# Tracing substitutions in a helicase minibinder

The target was a helicase from *Venatoribacter cucullus*, possibly a single domain of it.

Target sequence: MKFPLLLWALSLLMKKAARNNPDFRKQLEGKDFAFQLQTADGGIVRQFVVANNSIRSKRKAHSNPAFTISFKNADTGLRILTSKDKNAFMRAIQEKDIAISGDLSLVMWFQSVSKYLKPSKKK

Starting binder: KISITQVIQIVYLLFKYLFYLILSAFADDDDDDGDGKKSSRVKKARDIAEDAWDQLQEALEEIEEEEE

The two are predicted to dock like this:
Amino acid sequence: MKFPLLLWALSLLMKKAARNNPDFRKQLEGKDFAFQLQTADGGIVRQFVVANNSIRSKRKAHSNPAFTISFKNADTGLRILTSKDKNAFMRAIQEKDIAISGDLSLVMWFQSVSKYLKPSKKK
Amino acid sequence: KISITQVIQIVYLLFKYLFYLILSAFADDDDDDGDGKKSSRVKKARDIAEDAWDQLQEALEEIEEEEE
Repeated sequence: MKFPLLLWALSLLMKKAARNNPDFRKQLEGKDFAFQLQTADGGIVRQFVVANNSIRSKRKAHSNPAFTISFKNADTGLRILTSKDKNAFMRAIQEKDIAISGDLSLVMWFQSVSKYLKPSKKK
Repeated sequence: KISITQVIQIVYLLFKYLFYLILSAFADDDDDDGDGKKSSRVKKARDIAEDAWDQLQEALEEIEEEEE
């Protein structure tokens, strides 16, 4: 699975949760911000806009994201995410494989809503 | 009150969880002809996702303990 596919699939999970999960929709209430996931080499970018109790996403840089999460490049991002070594995040820190800028409280909000993003099984 | 290193750890674990969660859902791309057994690949991906989720919860609990 390639890194852009991961970002696209995340956008689908968020949009699906916004349509189908009242608990997730409750977490969107009052939110009006954008965030961006990207690679530092500029090869991959995706914006996510949280507004109007919904999620929008585009493969385009946002002019004013509230936070940005940057992986060094696509191959590095996939490597650190697929590593079985529990020290992989320590190496990622040392090599600057992940960088975060902006509003860290909203980053933690993004983490907190991840439990609502579970793909539903086909029935 | 939360350090940038802790936030990076949380983000790493979150994306690892999401990666394997999505990977397990991509079982539809495997072209199992409908008769195929649930492959160990799907079970392994779900197990890895669950482990990453557990590690994420441990990291979050660690942050709470440091703040208390």

Every structure and every effect on binding described here was computed from a prediction of the interface, not measured.

## 1. I8S+I10L+D28Y

In the starting binder, the first template, Ile8 touched target Ile93, Ile98 and Ile100, Ile10 met target Met108 and Gln111, and Asp28 had no steady partner. The candidate was predicted to be severely damaging. No reliable pose emerged, perhaps because small, polar serine suited the isoleucine patch poorly.

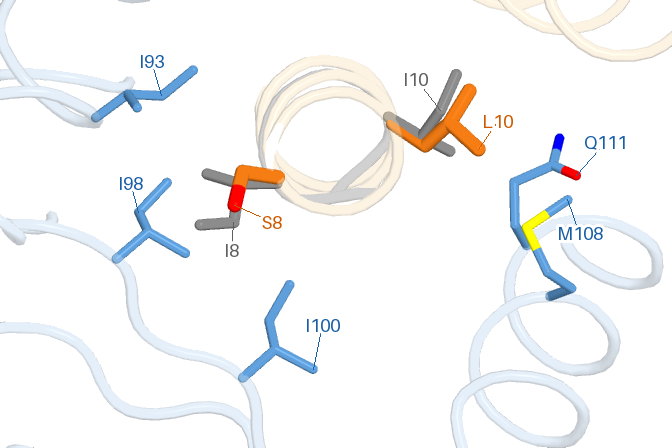
I8S+I10L near target Ile93, Ile98 and Met108, with old side chains gray, new ones orange and target residues blue. In every panel, a dashed line is a polar contact in that particular model; a bond that most other predictions lack is treated as absent in the text.

## 2. I4Y+I8F+Y12W+Y20M

Binder Ile4 touched target Leu104, Ile8 the isoleucine patch and Tyr20 target Thr82, while Tyr12 hydrogen-bonded to target Ile80's backbone. These substitutions were predicted to be highly damaging. The binder could not be placed confidently; three larger side chains may have crowded the interface.

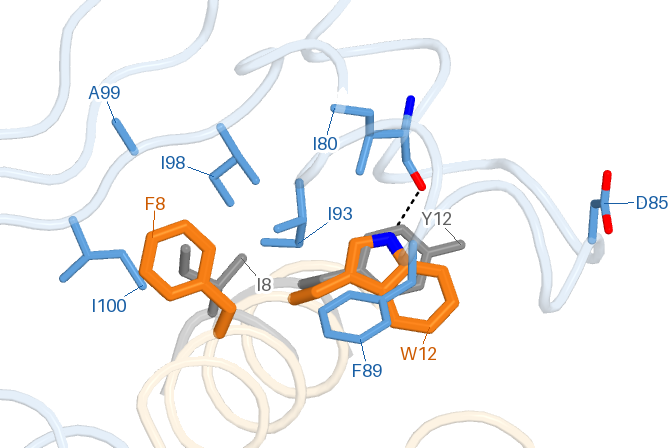
Y12W+I8F near target Ile80, Phe89 and Ile98.

## 3. I4Y+I10L+Y20T

Binder Ile4, Ile10 and Tyr20 rested against target Leu104, Met108 and Thr82, respectively. Replacing them was predicted to be severely damaging. Tyr4 hydrogen-bonded to target Ile100's backbone, but Leu10 lost target Gln111 and Thr20 lost target Thr82. The lost packing may have outweighed the new bond.

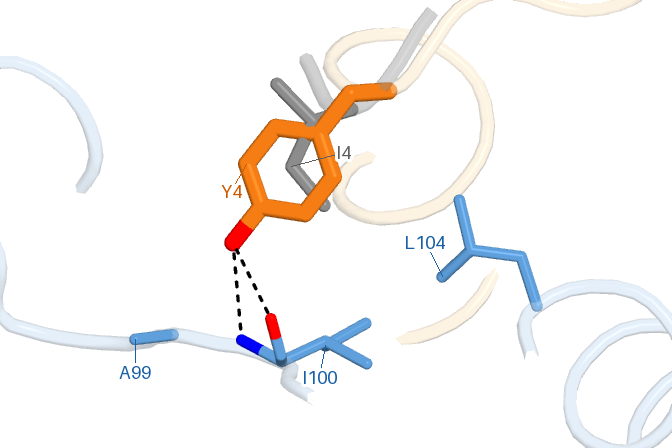
I4Y near target Ala99, Ile100 and Leu104.

## 4. I10E+Y12F+K16F

Binder Ile10 touched target Met108, while Tyr12 and Lys16 hydrogen-bonded to the target backbone at Ile80 and Ser83. The predicted effect was very damaging, leaving no dependable pose. Phenylalanine's side chain cannot form either bond, and glutamate probably brought charge into nonpolar surroundings.

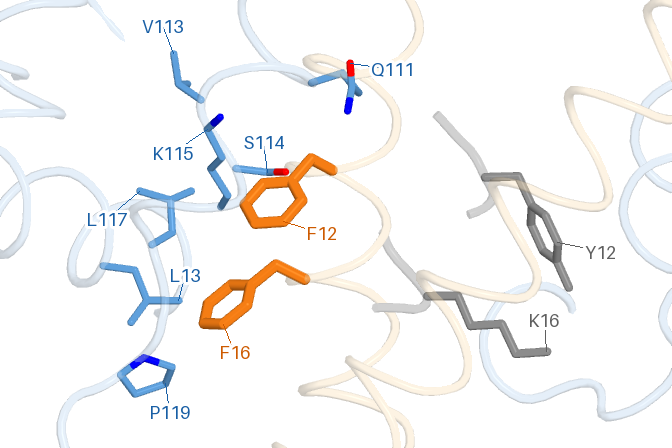
Y12F+K16F overlaid on the template's pose, with target Gln111, Ser114 and Lys115.

## 5. I8V+Y17D+L21I+F26A

Binder Ile8 occupied the isoleucine patch, Tyr17 grazed target Ser114, Leu21 met target Lys118 and Pro119, and Phe26 covered target Met1 and Leu5. This set was predicted to be severely damaging. Placement became uncertain, possibly because nonpolar surface was removed along the helix.

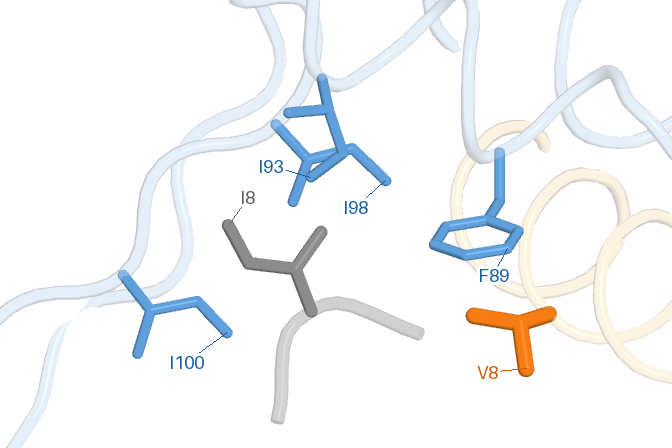
I8V overlaid on the template's pose, with target Ile93, Ile98 and Ile100.

## 6. I8L+L14I+L18D

Binder Ile8 lay on the isoleucine patch, Leu14 touched target Phe110, Gln111 and Ser114, and Leu18 brushed target Leu6 and Leu10. The candidate was predicted to be highly damaging. No convincing complex formed, and burying aspartate beside leucines was one plausible cause.

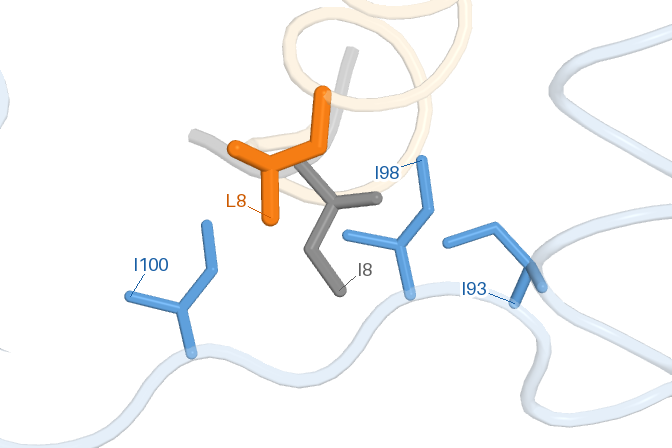
I8L overlaid on the template's pose, with target Ile93, Ile98 and Ile100.

## 7. I8V+F15M+L60F

Binder Ile8 met the isoleucine patch, Phe15 sat among target Leu37, Phe71, Leu81 and Phe110, and Leu60 touched target Gln111. The combination was predicted to be damaging. Val8 lost target Ile100, Met15 kept only target Phe71 and Leu81, and Phe60 shifted to target Met108. Thinner packing may have contributed, though no substitution was isolated.

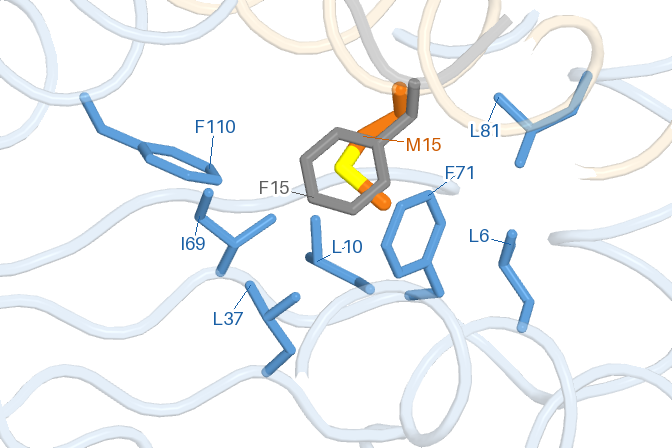
F15M near target Leu37, Phe71, Leu81 and Phe110.

## 8. F15L+F19W+I22V

Binder Phe15 filled the pocket around target Phe71, Phe19 touched target Leu6 and Leu78, and Ile22 met target Ala9 and Leu13. Changing all three was predicted to be very damaging. The pose was unresolved although each stayed hydrophobic, suggesting that shape mattered too.

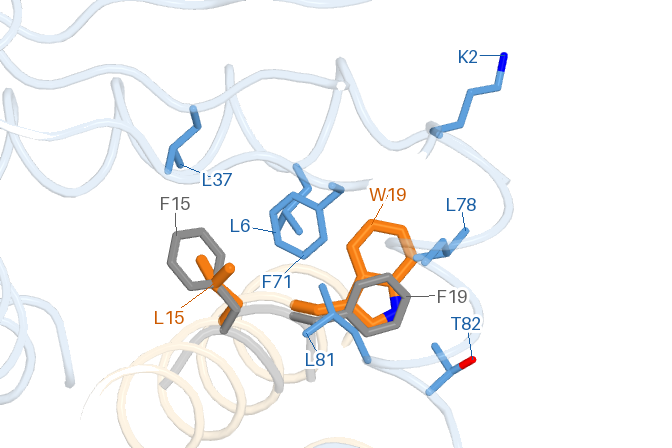
F19W+F15L near target Leu6, Phe71 and Leu78.

## 9. I4H+Y12P+K16R+F19Y

Binder Ile4 touched target Leu104, Tyr12 and Lys16 bonded to the target backbone, and Phe19 met target Met1, Leu6, Leu78 and Thr82. This candidate was predicted to be advantageous and became the template.

His4 hydrogen-bonded to target Ile100's backbone, Pro12 lay against target Phe89 and Ile98, and Tyr19 kept the old ring's partners. Arg16 bonded to the target backbone at Ile80, Leu81 and Ser83. Arginine offers several hydrogen-bond donors, and shrinking position 12 may have made room for them.

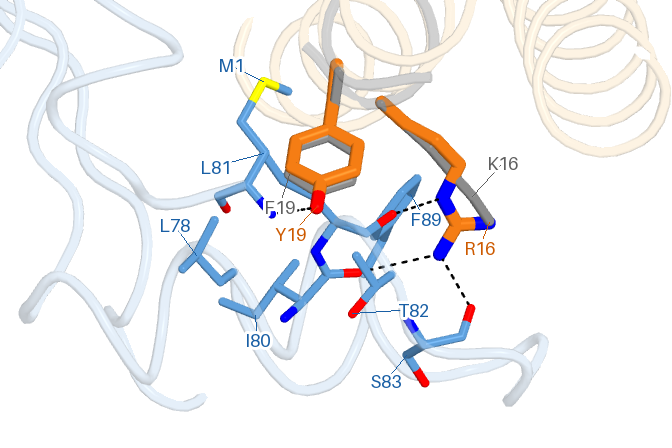
F19Y+K16R near target Met1, Ile80, Leu81 and Ser83.

## 10. Q9R+L14N+F15M+W53Y

Binder Gln9 grazed target Ile93, Leu14 met target Phe110 and Gln111, Phe15 filled its pocket, and Trp53 touched target Lys115. The substitutions were predicted to be severely damaging. No trustworthy pose remained, perhaps because polar asparagine was a poor partner for the target's aromatic ring.

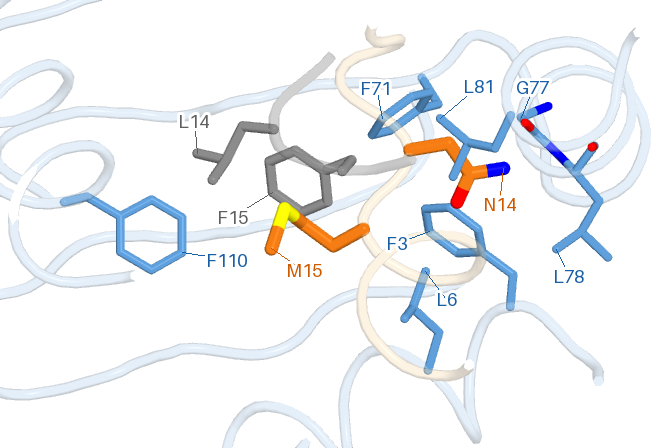
F15M+L14N overlaid on the template's pose, with target Phe71, Leu81 and Phe110.

## 11. R16L+Y17Q+L23F

Binder Arg16 held the target backbone, while Tyr17 and Leu23 skimmed target Ser114 and Met1, respectively. A highly damaging effect was predicted. The binder had no clear placement, plausibly because leucine could not replace arginine's hydrogen bonds.

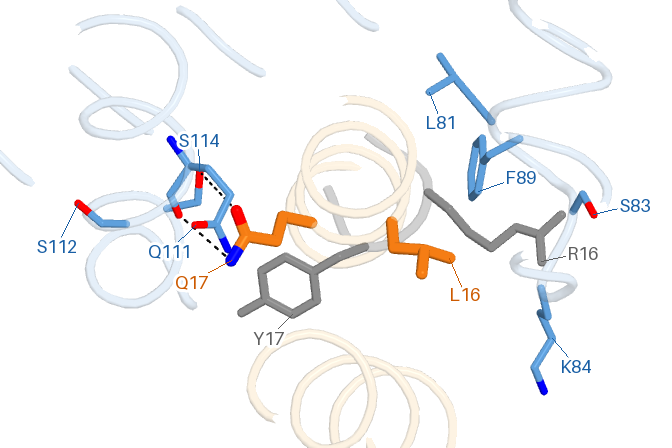
R16L+Y17Q near target Leu81, Ser83 and Ser114.

## 12. I2L+L23F+L60M

Binder Ile2 touched target Met108, Leu23 grazed target Met1, and Leu60 met target Gln111. These changes were predicted to be tolerated, without clear gain, and were not kept. Leu2 and Phe23 retained the same partners, while Met60 added target Met108. These peripheral sites apparently accepted other nonpolar shapes.

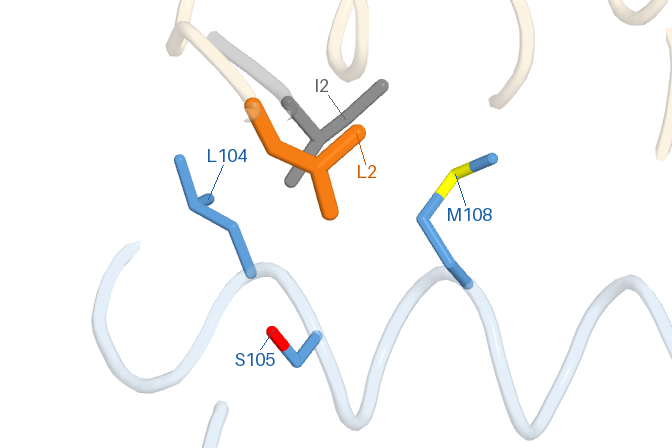
I2L near target Leu104, Ser105 and Met108.

## 13. F15T+I22V+F26D

Binder Phe15 occupied its pocket, Ile22 touched target Met1, Ala9, Leu10 and Leu13, and Phe26 met target Trp8 and Ala9. The candidate was predicted to be very damaging. Its pose was unreliable, probably because smaller or polar side chains covered these hydrophobic surfaces poorly.

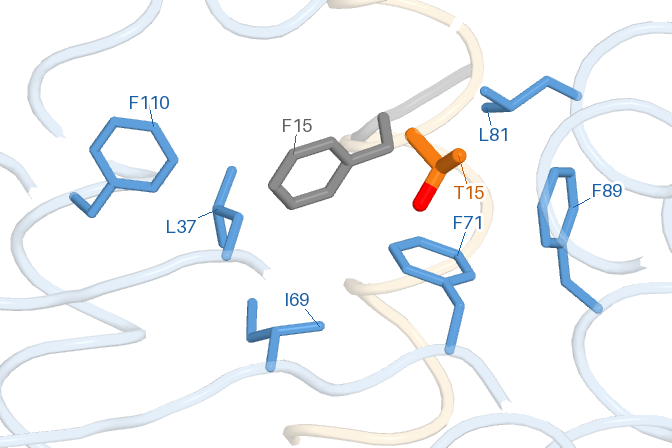
F15T near target Leu37, Ile69, Phe71 and Phe110.

## 14. I8L+W53Y+E58A

Binder Ile8 touched the isoleucine patch and target Ala99, Trp53 met target Lys115, and Glu58 had no regular partner. Predicted to be advantageous, all three substitutions entered the template. Leu8 kept the patch, Tyr53 kept the lysine, and Ala58 remained unengaged, while binder Ile10 regained target Met108. The contacts changed too little to explain the gain.

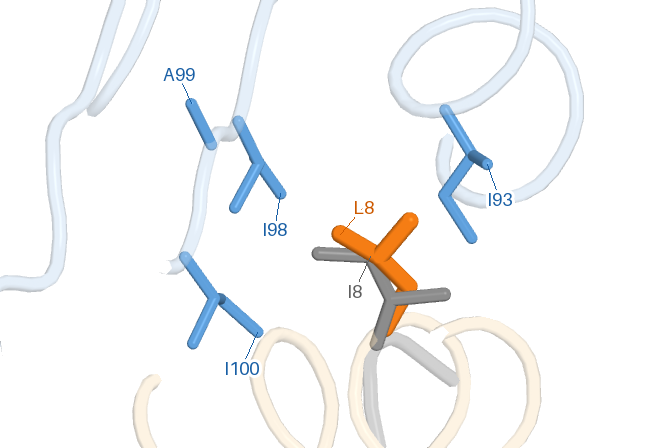
I8L near target Ile93, Ile98, Ala99 and Ile100.

## 15. H4W+L8I+Q57S

Binder His4 bonded to target Ile100's backbone, Leu8 spanned the isoleucine patch, and Gln57 brushed target Gln111. This combination was predicted to be severely damaging. Trp4 touched target Ile100 and Leu104 without the hydrogen bond, Ile8 reached only target Ile93, and Ser57 had no steady partner. That end of the first helix probably fitted less snugly.

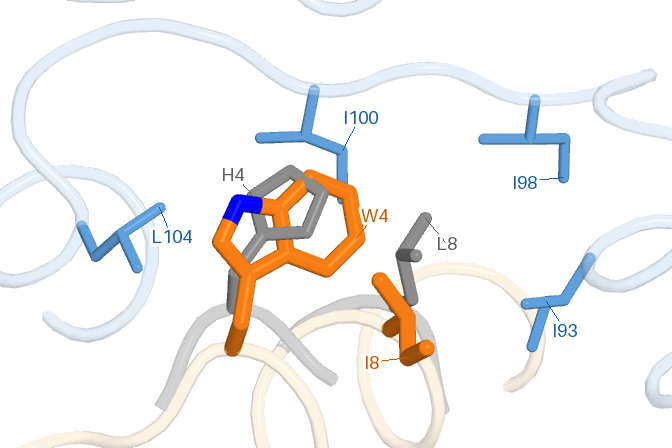
L8I+H4W near target Ile93, Ile100 and Leu104.

## 16. L13Y+L14Q+I22Y

Binder Leu13 touched target Phe89, Leu14 met target Phe110, and Ile22 nestled against target Ala9 and Leu10. Their replacement was predicted to be highly damaging. No pose was convincing; bulky tyrosines or glutamine's polarity could have disrupted the packing.

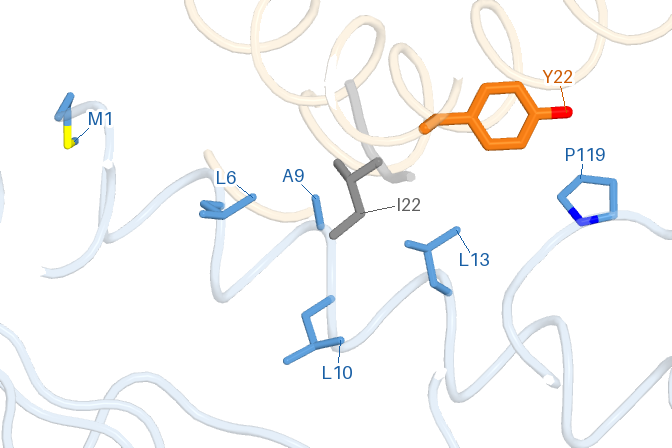
I22Y near target Met1, Ala9, Leu10 and Leu13.

## 17. V7E+P12Y+F15A

Binder Val7 touched target Ile100, Leu104, Val107 and Met108, Pro12 met target Phe89 and Ile98, and Phe15 filled its pocket. The predicted result was very damaging, with placement uncertain. Glutamate probably buried a charge and alanine left a cavity, while the restored tyrosine may have crowded binder Arg16.

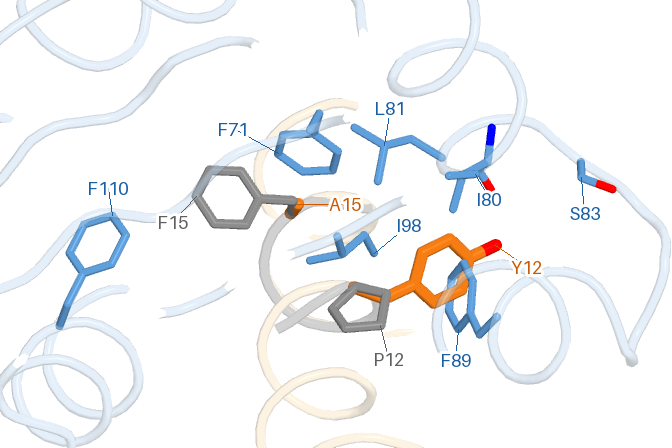
F15A+P12Y overlaid on the template's pose, with target Phe71, Phe89 and Ile98.

## 18. F15M+L21I+D28E

Binder Phe15 sat in its pocket, Leu21 touched target Leu117 and Lys118, and Asp28 formed a salt bridge with target Lys121. The candidate was predicted to be tolerated, roughly matching the template, which stayed unchanged. Met15 touched only target Phe71 and Leu81, Ile21 met target Lys118 and Pro119, and Glu28 lost the bridge. A new bridge from binder Glu50 to target Lys118 may have compensated.

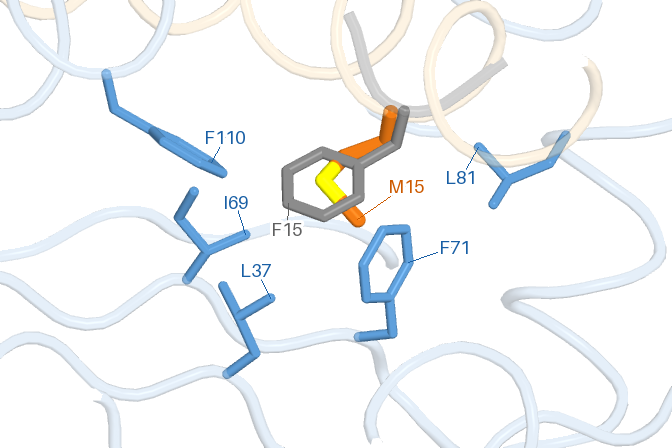
F15M near target Ile69, Phe71 and Leu81.

## 19. V7A+Y20F+E68Q

Binder Val7 lay against target Ile100, Leu104, Val107 and Met108, Tyr20 touched target Thr82, and Glu68 had no lasting contact. This set was predicted to be advantageous and was carried forward. Ala7 only grazed the target, Phe20 kept the threonine, and Gln68 stayed free. Binder Tyr19 gained a hydrogen bond to target Met1's backbone. The helix may have settled differently, but no single substitution could be credited.

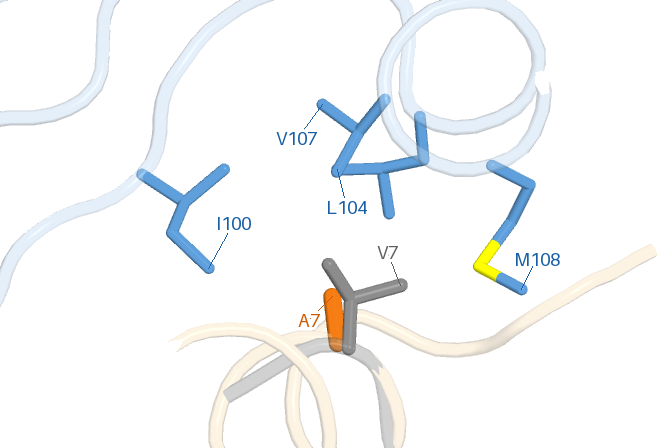
V7A near target Ile100, Leu104, Val107 and Met108.

## The resulting binder

The best design combined candidates 9, 14 and 19 and was predicted to bind far better than the start, with a confidently modelled interface.

Final binder: KISHTQALQIVPLLFRYLYFLILSAFADDDDDDGDGKKSSRVKKARDIAEDAYDQLQAALEEIEEEEQ

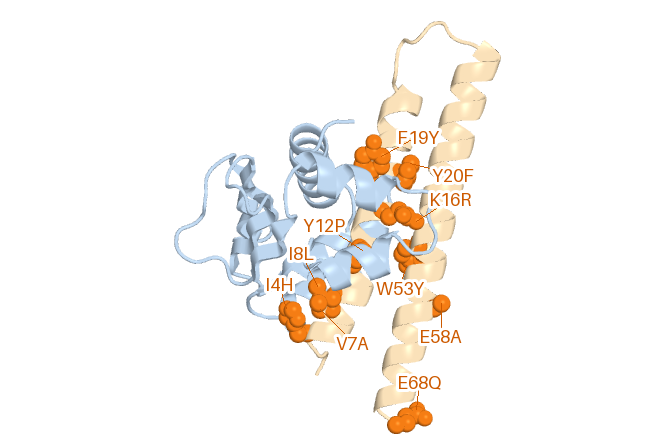
The final complex, with the target pale blue, the binder pale orange and side chains that differ from the start as orange spheres.

## What this target wants

The predictions favored a largely hydrophobic helix face. Binder Leu8 and Val11 covered target isoleucines, Leu14 and Leu18 met target Phe110, and Tyr19 and Ile22 lay against the target's N-terminal region. Binder position 15 called for a large nonpolar side chain: phenylalanine filled the pocket most fully, although methionine was tolerated in one combination.

The favored polar groups reached the target's backbone from binder His4, Arg16 and Tyr19. More bulk was not always better, since the best binder carried small residues at positions 7 and 12.

Because substitutions came in groups, the cautions remain inferences. The predictions argued against negative charge at binder positions 7, 10 and 18, polar residues at 8 and 14, small residues at 15, tyrosine or tryptophan at 4, and losing the hydrogen-bond donors at 16.